User: What is the target, and where does the binder sit on it?

Target sequence: MPPDPDRPRYTATVRRDGEFWLIHIPERDIYTQARFEGEVELMGRDVLAIEDDVAPDSFDLDIVYE

Starting nanobody sequence: QVQLVESGGGSVQAGGSLRLSCAASGYTDSINVMGWFRQAPGKEREGVAALSRNVDLTYYADSVKGRFTVSLDNAKNTVYLQMNSLKPEDTALYYCAAWERPYIILRSTRPVDYWGQGTQVTVSA

Computed backbone of the complex, before any changes:
Amino acid sequence: MPPDPDRPRYTATVRRDGEFWLIHIPERDIYTQARFEGEVELMGRDVLAIEDDVAPDSFDLDIVYE
Amino acid sequence: QVQLVESGGGSVQAGGSLRLSCAASGYTDSINVMGWFRQAPGKEREGVAALSRNVDLTYYADSVKGRFTVSLDNAKNTVYLQMNSLKPEDTALYYCAAWERPYIILRSTRPVDYWGQGTQVTVSA
């Protein structure tokens, strides 16, 4: 089946903070953290999924390092 | 099990200052966020301020930005709320809150795992 072009799209802005990575999703003004760079997308999707009560793969998430 | 004990509440005239303290004890290693909520009579409990223990981030409700400062003493497992330029609208029972999830969200009580008993702040006109 083709991708759904109307999928919601959000941004996760990411910056290093000490031993952690700070993740901000401006469209919802929510924050989370990652212990290492490899889990940044997972953590961003998790907080947004909980905030919106949706599946974590039901939207696009653009990761932007600052 | 985590226990949170608030202190520092009281009565003050508008424009005054108070400093709240909340000491955490017990199994505190799992706590990622500590913060403060408040509840005025007849209203829902609302978020005031929170900070992460892991990243250098503090978060404030719009109504208190510039007047309140949240801070943490990790050696004492104690979070503080410095309240300046107090207004009658700040009158409420103030609760210390802590949670294990790394969410920094004040719009909901859903993330909160542990609550203190509350300390009363009363601001007279």

Model: The target is a Pseudonocardia restriction endonuclease, possibly just one domain. The site spans strands carrying D17, F20, L22 and D29 through Q33, a helical surface with M43, D46, V47, I50 and E51, and loop residues R28 and D53. Initially, the nanobody's CDR2 faces the strands, while CDR3 reaches both strand and helix. Numbering is sequential along each chain. All structures and outcomes here are computed, with no experimental confirmation.

User: In the first round, is the predicted effect of N54D and L57I, both in CDR2, on affinity positive, negative, or null?

Model: Strongly positive, and the pair becomes the current lead. Binder D54 keeps the asparagine's contacts with target F20 and Q33 and adds a hydrogen bond to Q33, whose amide suits a carboxylate. I57 still meets target Y31 and now reaches L22, plausibly fitting that hydrophobic patch better. Either substitution could account for the gain.

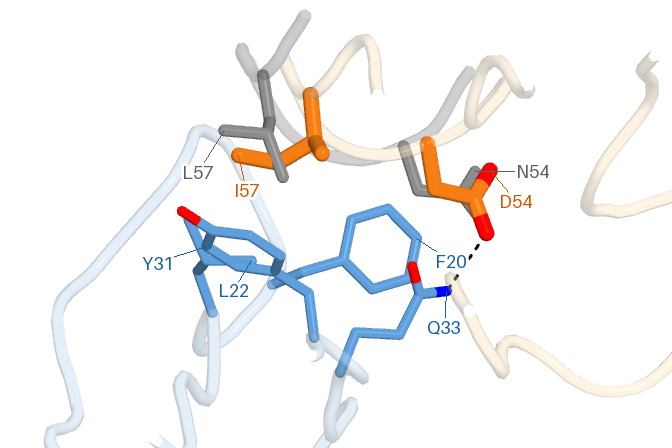
N54D and L57I with target F20, L22, Y31 and Q33; old side chains are gray, new ones orange and target residues blue. Throughout, dashed lines are the polar contacts of just the one model drawn; only those that persist from model to model count as bonds in the text.

User: Do Y103F and I104T in CDR3 compromise predicted recognition of the target?

Model: Yes, severely. In the current lead, Y103 rests against target D46, V47 and I50, while I104 lies on target Y31 and pairs with its backbone. The variant cannot be placed reliably, so neither the lost hydroxyl nor the more polar threonine can be singled out.

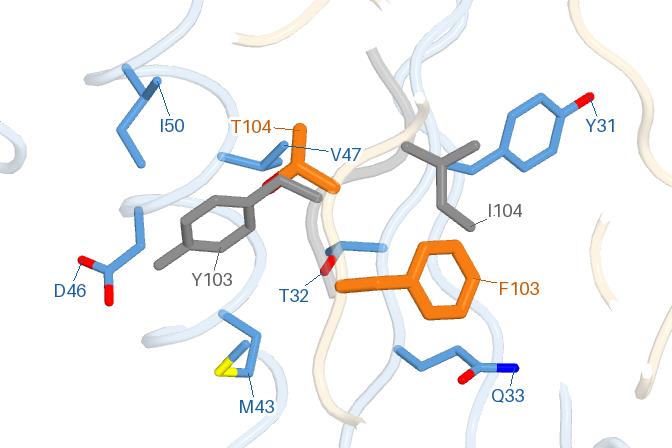
Y103F and I104T with target Y31, T32, D46, V47 and I50.

User: Could you check whether I104M gives the target a stronger predicted partner than the current lead?

Model: Yes, a stronger one, and it is carried forward. Methionine preserves the backbone hydrogen bond and packing with target Y31 and also reaches T32. Its longer, flexible side chain may fit the strand better, although binder D56 loses its backbone hydrogen bond to target D17.

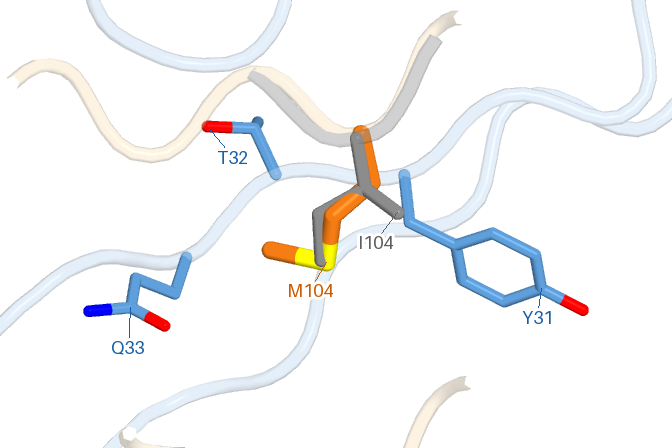
I104M with target Y31, T32 and Q33.

User: Describe the change in predicted affinity from I57L in CDR2 with I105M in CDR3.

Model: Predicted affinity falls sharply. Binder I57 normally covers target L22 and Y31, and I105 meets I30 and I50. Both replacements are hydrophobic, yet no dependable binding arrangement emerges, leaving the cause open.

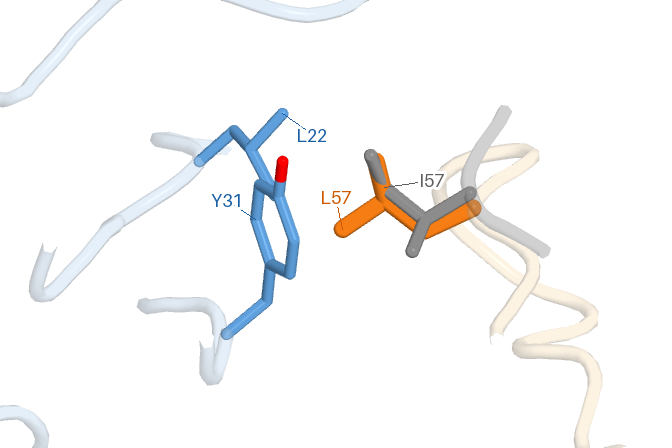
I57L with target L22 and Y31, the variant overlaid on the earlier design's pose.

User: Report the expected binding outcome of V55L in CDR2 with I105M.

Model: Likely much impaired relative to the current lead. Binder V55 nestles among target D17, F20 and L22, where leucine may fit poorly, and I105 again gives way to an unbranched chain. The variant's position is too uncertain to show which matters.

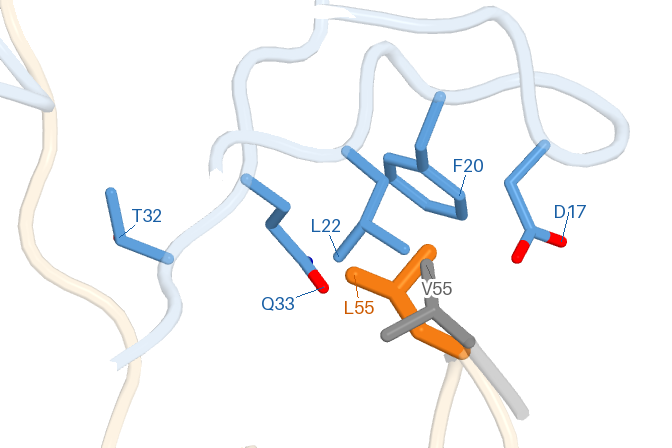
V55L with target D17, F20 and L22, the variant overlaid on the earlier design's pose.

User: Would S52G and I57N in CDR2 likely compromise the binder's hold?

Model: Yes, probably badly. Binder S52 only grazes target Q33, while I57 covers L22 and Y31. Glycine could loosen the loop, and asparagine is polar for that patch, but without a trustworthy model of the complex both explanations remain guesses.

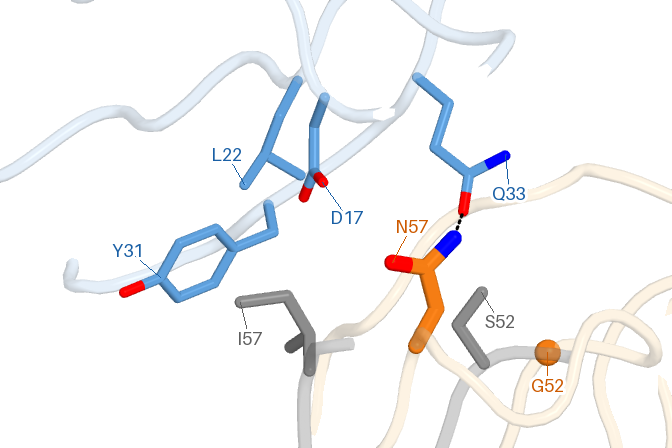
S52G and I57N with target D17, L22, Y31 and Q33.

User: Is the predicted effect of V55L alone positive, negative, or null?

Model: Strongly negative. Leucine retains target D17 and F20 but trades L22 for Q33, suggesting that compact valine fits this spot better. This substitution could by itself explain the earlier loss alongside I105M.

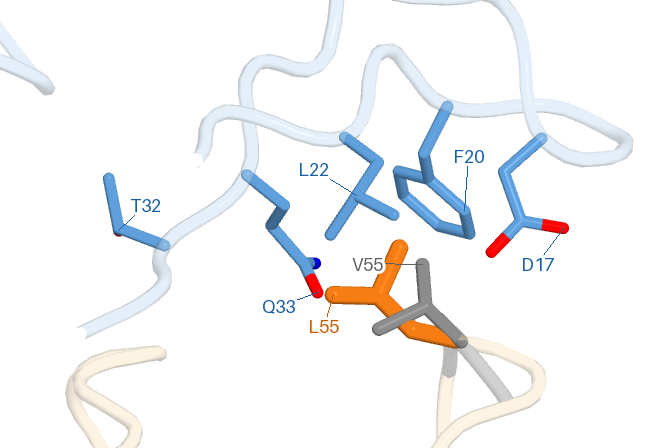
V55L with target D17, F20, L22 and Q33.

User: Do N32V in CDR1 and V55G in CDR2 compromise predicted recognition?

Model: Yes, heavily. Binder position 32 loses its faint contact with target Q33, and glycine gives up valine's contacts with D17, F20 and L22. Binder D54 also leaves F20 and Q33, while D56 sits near the like-charged target D17. Valine may brace this loop, though N32V could contribute.

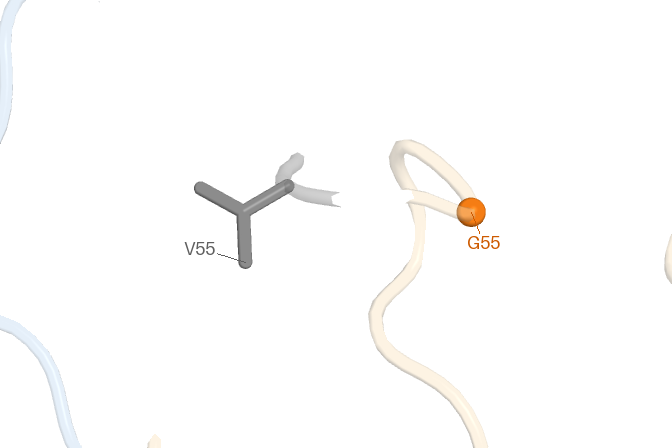
V55G, with the old binder overlaid on the new pose and no target residue close enough to draw.

User: Do Y103I and R107K in CDR3 give the target a stronger predicted partner?

Model: No, a far weaker one. Isoleucine keeps target V47 but loses tyrosine's contacts with D46 and I50. Lysine preserves the salt bridge to target E51 without arginine's packing there, and binder P111 leaves I50. Thinner coverage of the helix is a plausible cause, despite some CDR2 gains.

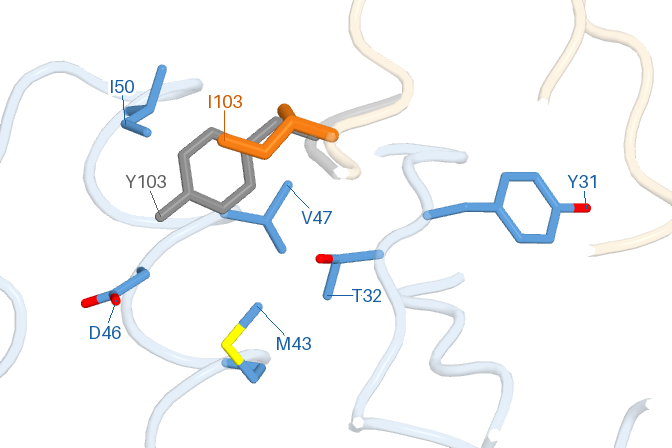
Y103I with target M43, D46, V47 and I50.

User: How does predicted affinity change with Y59L in CDR2 and R101S in CDR3?

Model: It rises, making this the current lead. Binder Y59 has no persistent contact by this stage, whereas leucine lies against target Y31, a suitable hydrophobic partner. Serine gives up only a marginal touch on I50. Binder D56 regains its bond to D17 and Y103 reaches M43, although M104 leaves T32. Neither substitution can be credited alone.

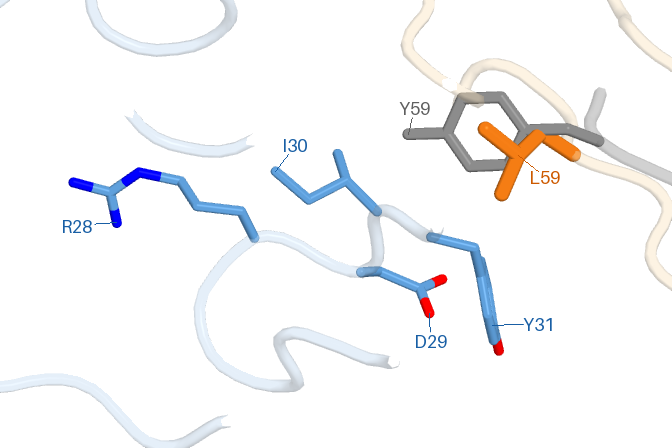
Y59L with target R28, D29, I30 and Y31.

User: What is the expected outcome of I57L with I105M on this lead?

Model: Likely impaired, though less drastically than before. Binder L57 keeps target Y31 but loses L22, as does V55. M105 adds target V47 to isoleucine's I30, I50 and E51, while Y103 loses M43. The uncovered L22 may matter more than the added contact.

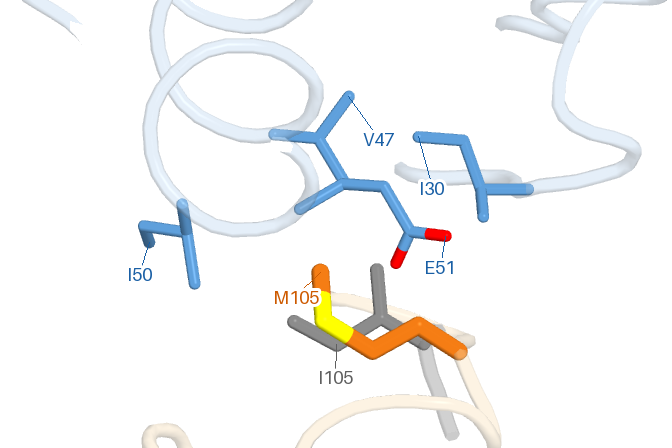
I105M with target I30, V47, I50 and E51.

User: Would L59F in CDR2 and P102T in CDR3 likely compromise the hold?

Model: Yes, probably severely. Phenylalanine loses leucine's contact with target Y31. Threonine keeps proline's backbone hydrogen bond to target T32 and its Q33 contact and adds another bond to T32, but both it and binder Y103 lose M43. The new bond seems insufficient to offset lost packing and perhaps proline's rigidity.

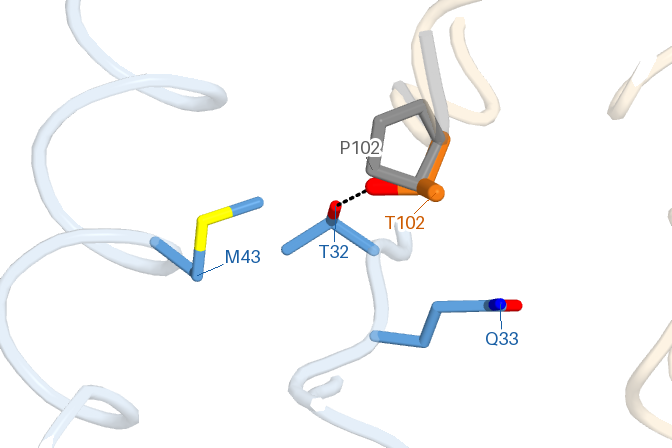
P102T with target T32, Q33 and M43.

User: Is the predicted effect of I105M alone positive, negative, or null?

Model: Essentially null, so the current lead stays. Methionine again adds target V47 to I30, I50 and E51, and binder R110 gains contacts with I50 and D53, without evident benefit. This points to I57L as the liability when the two are paired.

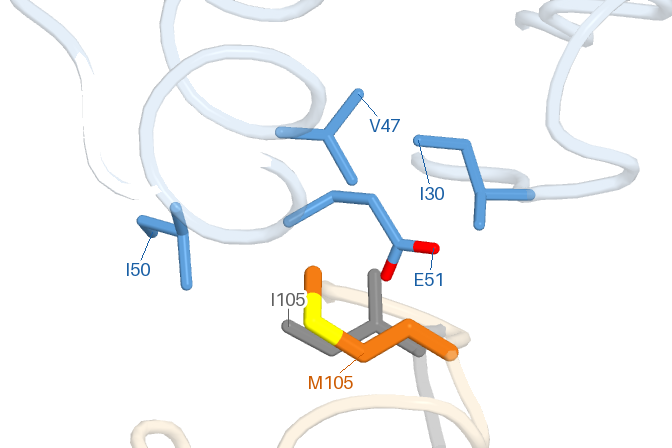
I105M with target I30, V47, I50 and E51.

User: Do L106A and R110N in CDR3 compromise predicted recognition?

Model: Yes, greatly. Binder L106 has no lasting target contact, and alanine gains a backbone hydrogen bond to E51. Neutral asparagine, however, forfeits arginine's salt bridge to target D53 and merely brushes I50. The lost charge pair is a likely cause, though leucine may also support the loop.

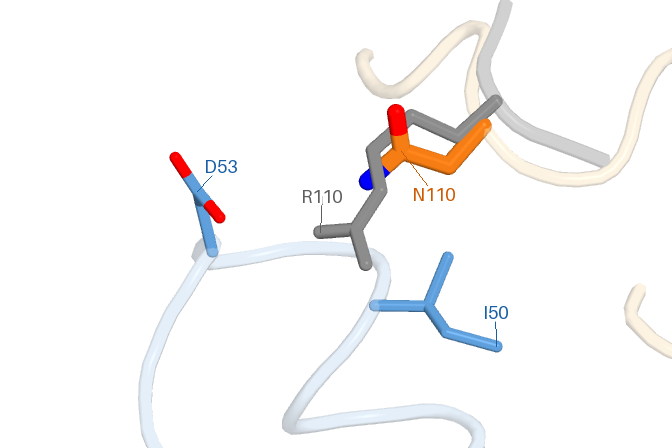
R110N with target I50 and D53.

User: Do P102H and M104S in CDR3 give the target a stronger predicted partner?

Model: No, a much weaker one. Binder P102 and M104 normally form backbone hydrogen bonds with target T32 and Y31 while covering Q33, M43 and Y31. Bulky histidine and small, polar serine might disrupt that pairing, but the variant finds no convincing placement to support this.

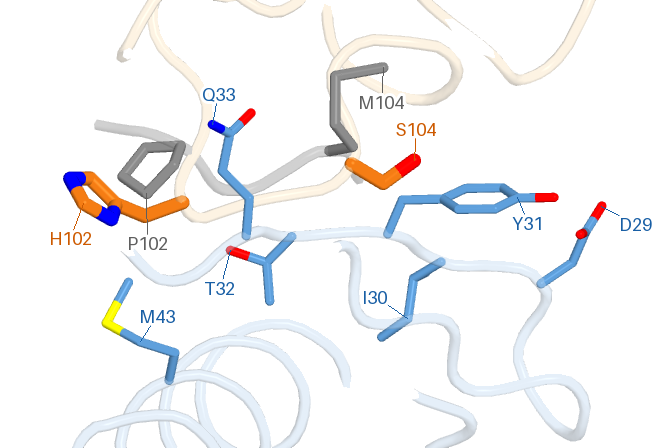
P102H and M104S with target Y31, T32, Q33 and M43.

User: Describe the change in predicted affinity from L59I in CDR2 and Y103W in CDR3.

Model: It holds about steady, and the current lead stays. Isoleucine meets target Y31 as leucine does. Tryptophan retains target V47 and I50 but loses M43 and D46, including tyrosine's hydrogen bond to D46. Binder R110's added contacts with I50 and D53 may compensate.

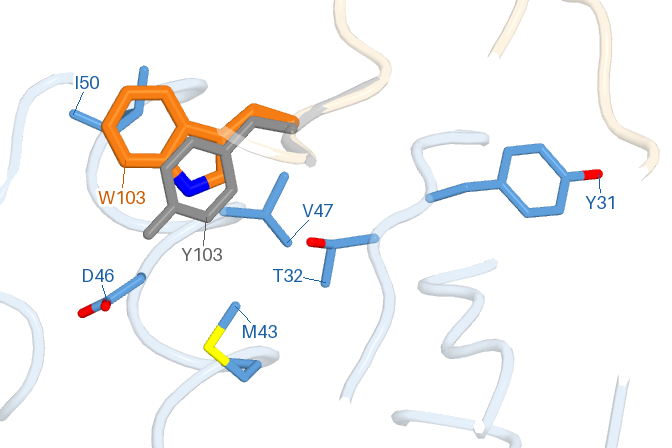
Y103W with target M43, D46, V47 and I50.

User: Which design is best overall?

Model: The one carrying N54D, L57I, Y59L, R101S and I104M. It is predicted to bind far better than the start, with a confidently modelled interface.

Final sequence: QVQLVESGGGSVQAGGSLRLSCAASGYTDSINVMGWFRQAPGKEREGVAALSRDVDITLYADSVKGRFTVSLDNAKNTVYLQMNSLKPEDTALYYCAAWESPYMILRSTRPVDYWGQGTQVTVSA

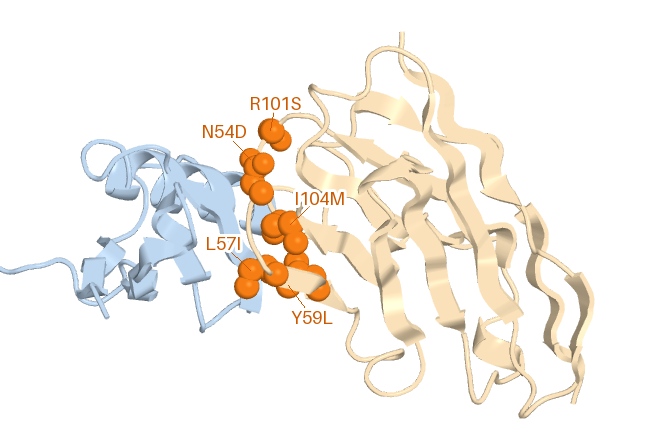
The whole final complex, with the target pale blue, the binder pale orange and side chains differing from the start as orange spheres.

User: What does this target want from a binder?

Model: The predictions favor closely fitting aliphatic side chains over target F20, L22 and Y31: valine at binder 55, isoleucine at 57, and leucine or isoleucine at 59. Binder D54 complements them by hydrogen bonding to Q33.

In CDR3, they favor P102 and M104 pairing with the target's Y31–T32 strand, tyrosine or possibly tryptophan at 103 over V47 and I50, and isoleucine or methionine at 105 against I30 and I50. Positive charges suit the acidic rim, with binder R107 meeting E51, R110 meeting D53 and framework K65 meeting D29.

The clearest things to avoid are leucine at 55 and, by inference, at 57. Glycine at 55, polar residues at 57 or 104, replacing P102, shrinking Y103 and neutralizing R110 also look unfavorable, though each appears only alongside another substitution.